# Side-chain swaps in a nanobody against a colicin immunity protein

The target was a colicin immunity protein from Enterobacterales, a type of protein that protects a bacterium from a matching colicin toxin.

Target sequence: MSIYLKDYIDSFIEKKITADEFADSYMSKWKCERDGNLLEKDEDHLSELLSSTFCLADMYNPDDDREEYELNEDQLRDGINKLVLDYLTKK

Starting nanobody sequence: QVQLQESGGGLVQAGGSLRLSCAVSGIPFGVYAMYWYRQAPGKQRELVAIILHEFFIKYADSAKGRFTISRDNTKNTVYLQMDNLKPEDTAVYYCNAKNEGVDYWGQGTQVTVSS

Predicted structure:
Amino acid sequence: MSIYLKDYIDSFIEKKITADEFADSYMSKWKCERDGNLLEKDEDHLSELLSSTFCLADMYNPDDDREEYELNEDQLRDGINKLVLDYLTKK
Amino acid sequence: QVQLQESGGGLVQAGGSLRLSCAVSGIPFGVYAMYWYRQAPGKQRELVAIILHEFFIKYADSAKGRFTISRDNTKNTVYLQMDNLKPEDTAVYYCNAKNEGVDYWGQGTQVTVSS
């Protein structure tokens, strides 16, 4: 199940989906897996990647009223790409 | 049960330095974004700094160049180093932990900068 979230992250990184499609959908999928008790079965470093990605998705704002700490699409993709790189180097 | 406990506040002369700490328990600390906010009397609470990890750090304009946020995940603690303090930095400083659609707040620590 968590491979599904990881695959969804990869689709965003590879620009197969936009930040508008990704951010809310990822958070909904994450909550669905949490409520089904699927996230607690993940290895620690994968769990860290998936939860950190939720954090960044929650900061995404596509509009001009974006606060300083909020992310546009490029910033979101860059941040998540760094999380994935960090995850791969810890394996 | 989640607890965020700030410390390190106090009275300091303008130009001085303080280091705030926020000890966190009850959450998987390493995956939470950690925030420092401040609120001066009669003003709205404002963001000071954010850290998720070493490559995701942001500062409010008022803090850039003077304040440094850091975290130690082995101690479940986030820090705010405040240098070259000014009287306008006088406020209650709050730590805030956010992830998973929820957020948690500390009780705050007073920083007073005298001229």

The site comprised a helical surface, including target Trp30, Cys55, Leu56, Met59 and Leu83, and a loop from Glu68 to Leu71. The nanobody met it with its three complementarity-determining regions (CDRs) and part of its framework. Residues are numbered sequentially along each chain, without an antibody scheme.

Nothing was measured in the laboratory: every structure and outcome came from computational prediction. Each variant was built on the best design so far and compared with it.

## 1. Positions 52 and 55

Isoleucine in place of Leu52 and tyrosine in place of Phe55, both in CDR2, lowered predicted affinity. The leucine had rested against target Cys55 and Leu56, and the phenylalanine against target Lys82 and Leu83. The variant could not be placed reliably, so a poor fit of the new branching or hydroxyl was only a possibility.

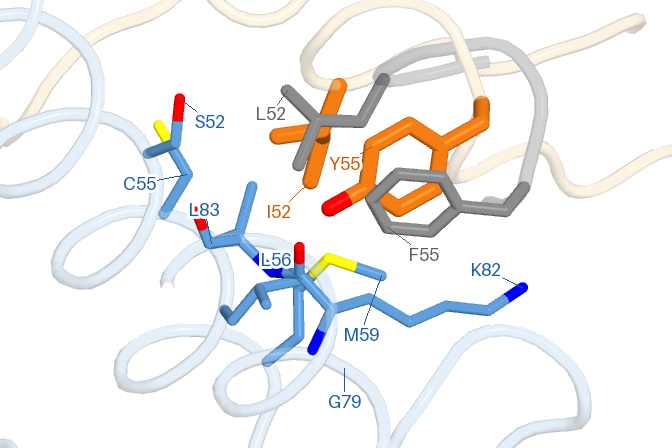
The swaps to Ile52 and Tyr55 near target Cys55, Leu56, Lys82 and Leu83, with old side chains in gray, new ones in orange and target residues in blue. Here and below, any dashes link polar atoms that lie close in one sampled model; some don't hold up in repeat predictions, and the text doesn't count them.

## 2. Positions 55 and 101

With serine in place of Phe55 and aspartate in place of Gly101 in CDR3, the design ranked worse. No dependable binding mode emerged. Serine probably gave up the ring's packing with target Lys82 and Leu83, while aspartate added charge where glycine had grazed target Phe54.

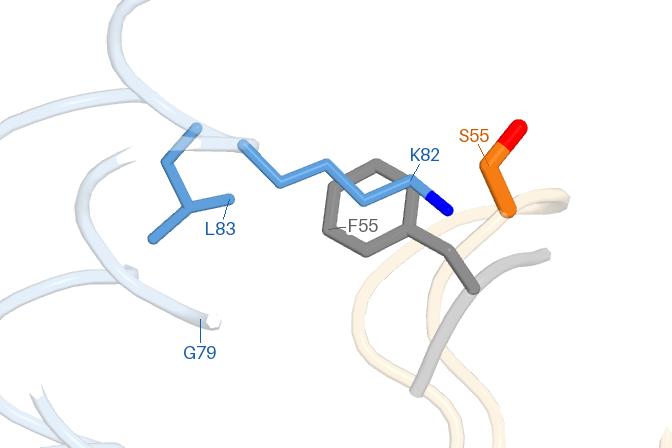
Serine in place of Phe55, with target Gly79, Lys82 and Leu83.

## 3. Positions 99 and 100

Leucine in place of Asn99 and valine in place of Glu100 were together computed to be unfavorable. The original CDR3 residues had contacted target Cys55 and Trp30, respectively. The new interface was uncertain, suggesting that hydrophobicity alone was not enough beside these largely nonpolar partners.

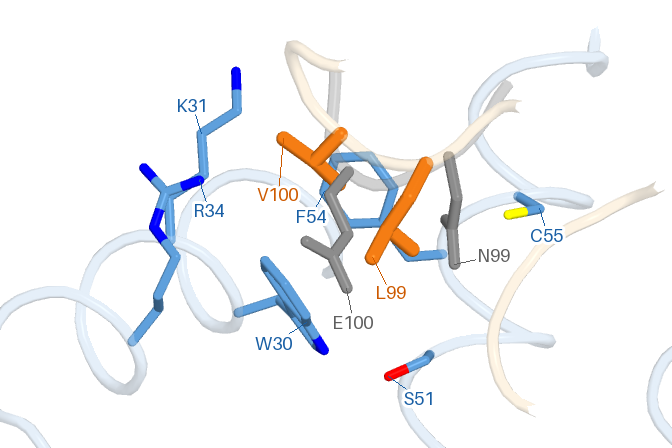
The swaps to Leu99 and Val100, with target Trp30, Ser51, Phe54 and Cys55.

## 4. Position 99

Phenylalanine in place of Asn99 left predicted affinity about the same, and the swap was not kept. The contact with target Cys55 disappeared, as did that between binder Lys58 and target Tyr69. Gains elsewhere may have compensated: binder Tyr35 met target Tyr69, and binder Glu100 formed a salt bridge with target Arg34.

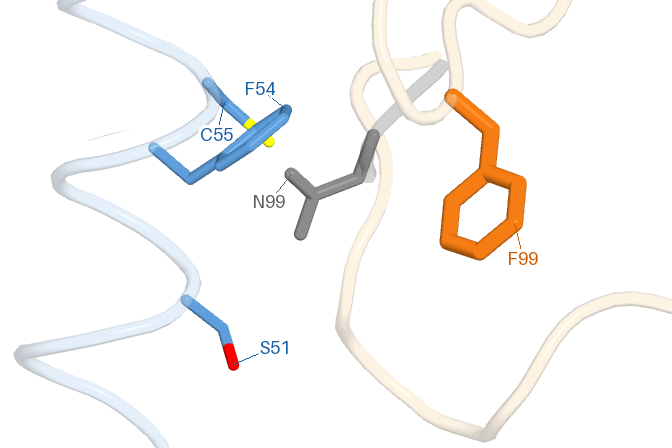
Phenylalanine in place of Asn99, with target Ser51, Phe54 and Cys55.

## 5. Positions 56 and 59

A CDR2 variant with tyrosine in place of Phe56 and phenylalanine in place of Tyr59 was expected to be a weaker binder. Binder Phe56 had lain against target Leu56, Met59 and Leu71, whereas binder Tyr59 had only brushed target Glu68. Burying a hydroxyl in that nonpolar patch may have been costly, although the new contacts could not be established.

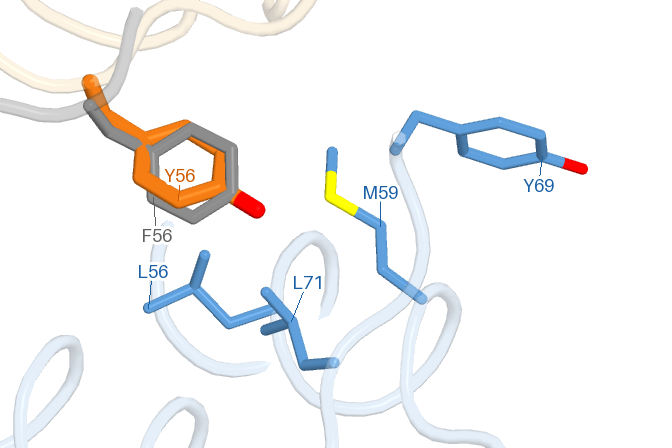
Tyrosine in place of Phe56, with target Leu56, Met59, Tyr69 and Leu71.

## 6. Positions 32 and 99

Leucine in place of Tyr32 in CDR1, combined with tyrosine in place of Asn99, ranked worse. Binder Tyr32 had made no consistent target contact, and Asn99 had touched target Cys55. The variant had no clear placement. Since phenylalanine had been tolerated at 99, the added hydroxyl or a change in CDR1 shape could have been responsible.

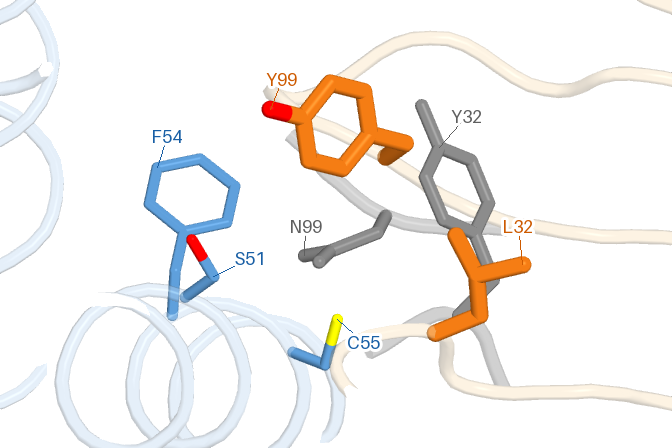
The swaps to Leu32 and Tyr99, with target Ser51, Phe54 and Cys55.

## 7. Positions 52 and 100

Tyrosine in place of Leu52 and serine in place of Glu100 gave lower predicted affinity. The modelled complex was unreliable, but a bulky ring might have crowded target Cys55 and Leu56, where leucine had fitted. The short serine might also have lost glutamate's reach to target Trp30.

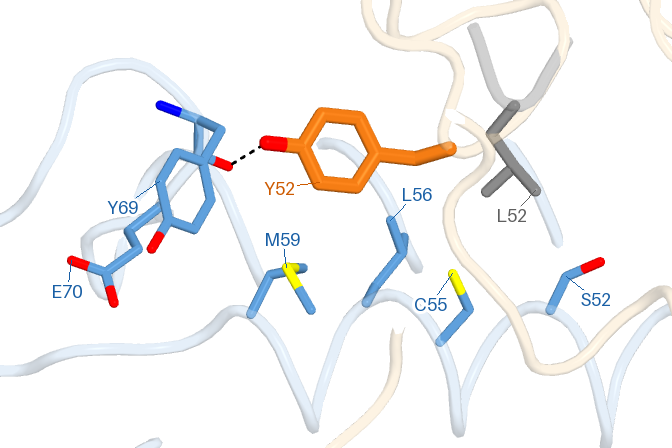
Tyrosine in place of Leu52, with target Cys55, Leu56, Met59 and Tyr69.

## 8. Positions 56 and 100

Pairing tyrosine in place of Phe56 with lysine in place of Glu100 was computed to be unfavorable. Lysine reversed the charge of a residue that had lain against target Trp30, and the nanobody's orientation became uncertain. This second decline with binder Tyr56 hinted that target Leu56, Met59 and Leu71 preferred a wholly nonpolar ring, though that swap was never tested alone.

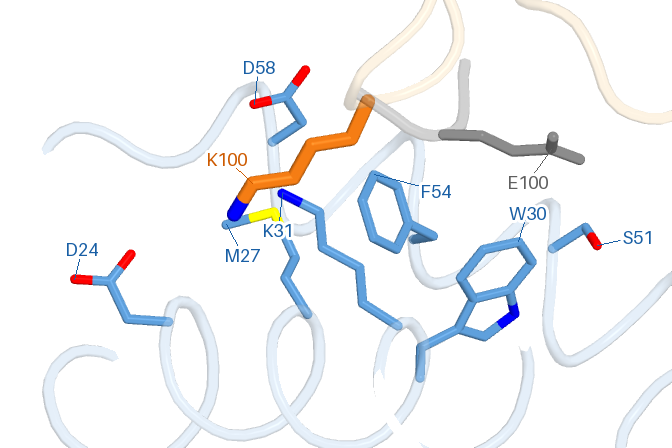
Lysine in place of Glu100, with the variant laid onto the earlier design's pose near target Trp30, Ser51 and Phe54.

## 9. Positions 32 and 53

With leucine in place of Tyr32 and phenylalanine in place of His53, the nanobody was expected to be a weaker binder. The CDR2 histidine had contacted target Leu83, while the tyrosine had no regular partner. No trustworthy interface was obtained, and the old contacts did not explain the result.

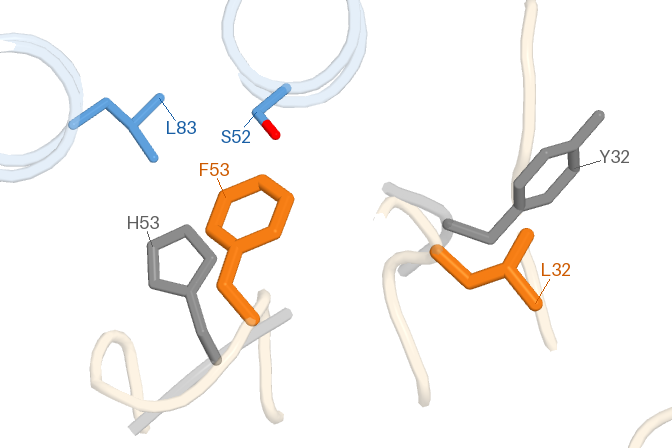
The swaps to Leu32 and Phe53, with target Ser52 and Leu83.

## 10. Positions 30 and 35

Asparagine in place of Gly30 and aspartate in place of Tyr35, both in CDR1, raised predicted affinity and were carried forward. Binder position 30 only skimmed target Glu48 before and after, and position 35 lost a marginal contact with target Met59. Elsewhere, binder Asn99 gained a hydrogen bond to the backbone of target Cys55. The benefit may therefore have been indirect, and it could not be assigned to either swap.

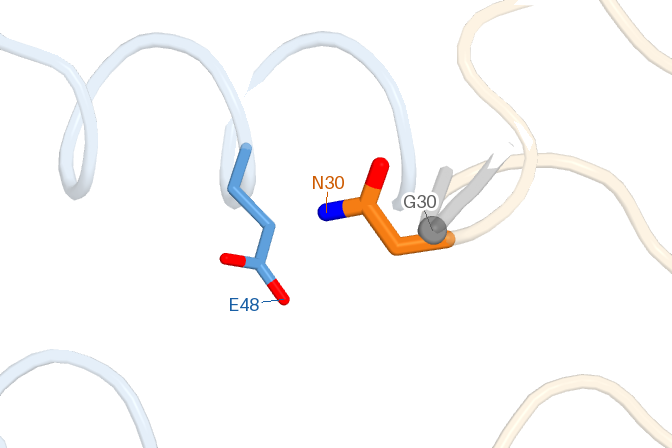
Asparagine in place of Gly30, with target Glu48.

## 11. Positions 58 and 100

Arginine in place of Lys58 in CDR2 and phenylalanine in place of Glu100 in CDR3 ranked better, and both entered the best design so far. Lysine had leaned on target Tyr69. Arginine, with its several hydrogen-bond donors, instead bonded to the backbone of target Glu68 and Glu70 and lay against Leu71. Phenylalanine kept the contact with target Trp30 and added Ser51 and Phe54, bringing a ring to an aromatic patch. Either swap, or both, could have supplied the gain.

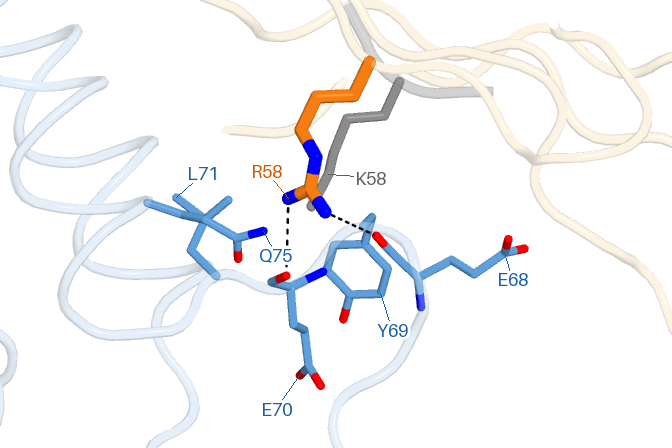
Arginine in place of Lys58, with target Glu68, Tyr69, Glu70 and Leu71.

## 12. Positions 33 and 50

With proline in place of Ala33 in CDR1 and phenylalanine in place of Ile50 in CDR2, predicted affinity was far lower. Alanine had scarcely reached target Cys55, and isoleucine had sat against target Met59. The variant found no convincing position, perhaps because proline distorted the backbone or the ring was too large.

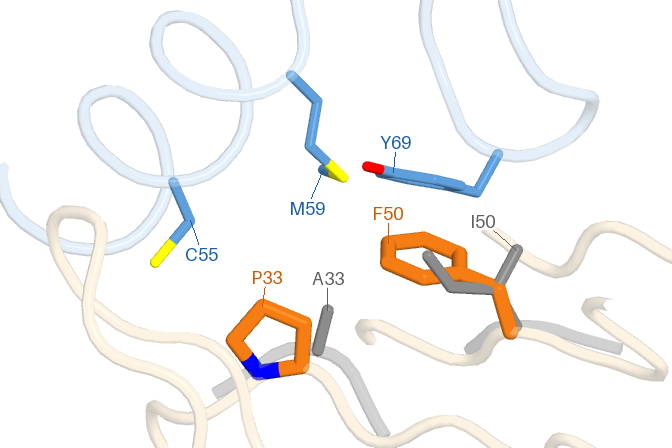
The swaps to Pro33 and Phe50, with target Cys55, Met59 and Tyr69.

## 13. Position 52

Isoleucine in place of Leu52, this time alone, was computed to be unfavorable. It retained contact with target Cys55 and Leu56 and added Met59. However, binder His53 lost a hydrogen bond to target Ser52, and binder Leu47 and Lys98 parted from target Glu68 and Tyr69, respectively. Branching closer to the backbone may have shifted the surrounding interface enough to outweigh the local gain.

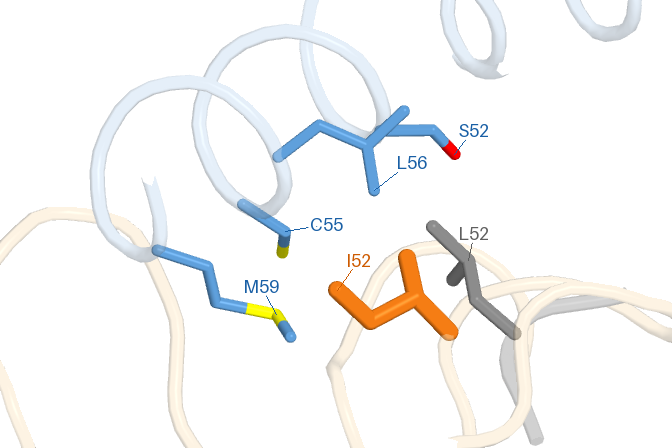
Isoleucine in place of Leu52, with target Ser52, Cys55, Leu56 and Met59.

## 14. Positions 99 and 100

Aspartate in place of Asn99 and leucine in place of Phe100 yielded what was expected to be a much weaker binder. Asparagine had hydrogen-bonded to the backbone of target Ser51 and Cys55, and a charged aspartate side chain cannot act as a donor. Leucine removed the ring that had met target Trp30, Ser51 and Phe54. Both were plausible causes, but the new geometry was too uncertain to confirm either.

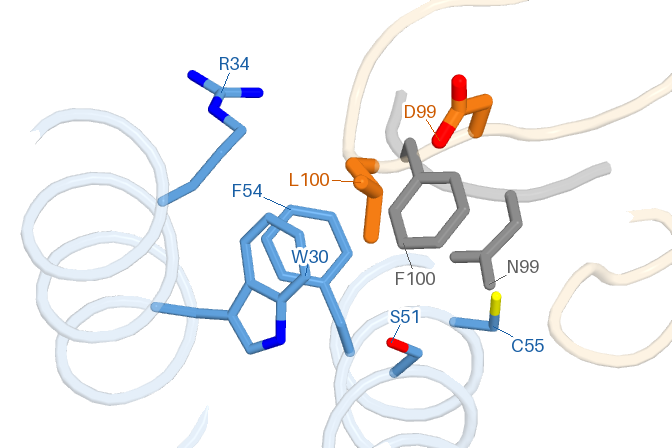
The swaps to Asp99 and Leu100, with target Trp30, Ser51, Phe54 and Cys55.

## 15. Positions 31 and 101

The variant with leucine in place of Val31 in CDR1 and proline in place of Gly101 ranked far worse. Leucine kept valine's contact with target Glu48 but lost Ser51. Proline engaged target Trp30 and Arg34, whereas glycine had lightly touched target Phe54 and Asp58. Despite some new contacts elsewhere, binder Asn99 lost its bond to the target Ser51 backbone, and binder Leu47 and Lys98 lost contacts with the target loop. A longer side chain or a stiffer CDR3 may have changed how the nanobody sat.

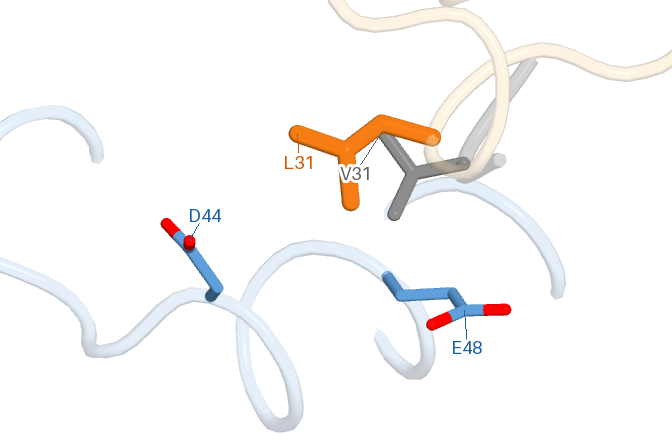
Leucine in place of Val31, with the old binder laid onto the new pose near target Asp44 and Glu48.

## 16. Position 54

Asparagine in place of Glu54 in CDR2 gave higher predicted affinity and was kept. Neither residue touched the target consistently, so direct contacts did not explain the gain. Removing a negative charge may have eased longer-range repulsion from this acidic target.

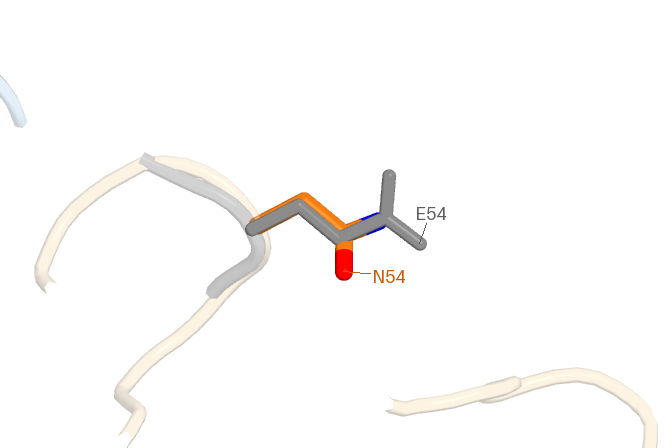
Asparagine in place of Glu54, with no target residue close enough to be drawn.

## The resulting design

The best design overall carried Asn30, Asp35, Asn54, Arg58 and Phe100. It ranked far better than the start, and its interface was predicted with confidence.

Final nanobody sequence: QVQLQESGGGLVQAGGSLRLSCAVSGIPFNVYAMDWYRQAPGKQRELVAIILHNFFIRYADSAKGRFTISRDNTKNTVYLQMDNLKPEDTAVYYCNAKNFGVDYWGQGTQVTVSS

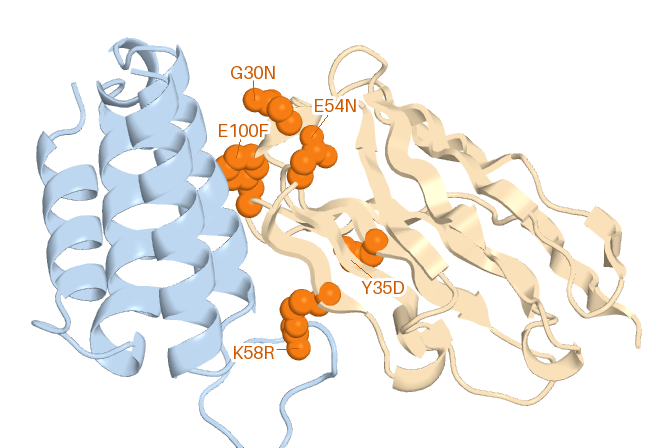
The whole final complex, with the target in pale blue, the binder in pale orange and side chains that differ from the start as orange spheres.

## What this target wants from a binder

The predictions favored a closely fitted, nonpolar CDR2. Binder Ile50, Leu52, Phe55 and Phe56 covered target Cys55, Leu56, Met59, Leu71 and Leu83. In CDR3, an aromatic residue at 100 appeared to suit target Trp30 and Phe54.

Around this packing, the favored design placed hydrogen-bonding groups. Binder Arg58 engaged the backbone of target Glu68 to Glu70, and binder Asn99 that of target Ser51 and Cys55. Binder Asn30, His53 and the Gly101 backbone bonded to target Glu48, Ser52 and Asp58, respectively. Neutral asparagine was preferred to glutamate at binder position 54, although the retained Asp35 argued against a general ban on acidic residues.

The clearest swap to avoid was isoleucine at binder position 52, which ranked worse on its own. The predictions also disfavored variants with rings at 50 or 52, hydroxyl-bearing residues at 55 or 56, proline at 33 or 101, or aspartate at 99. Those warnings were less certain, because each came from paired swaps.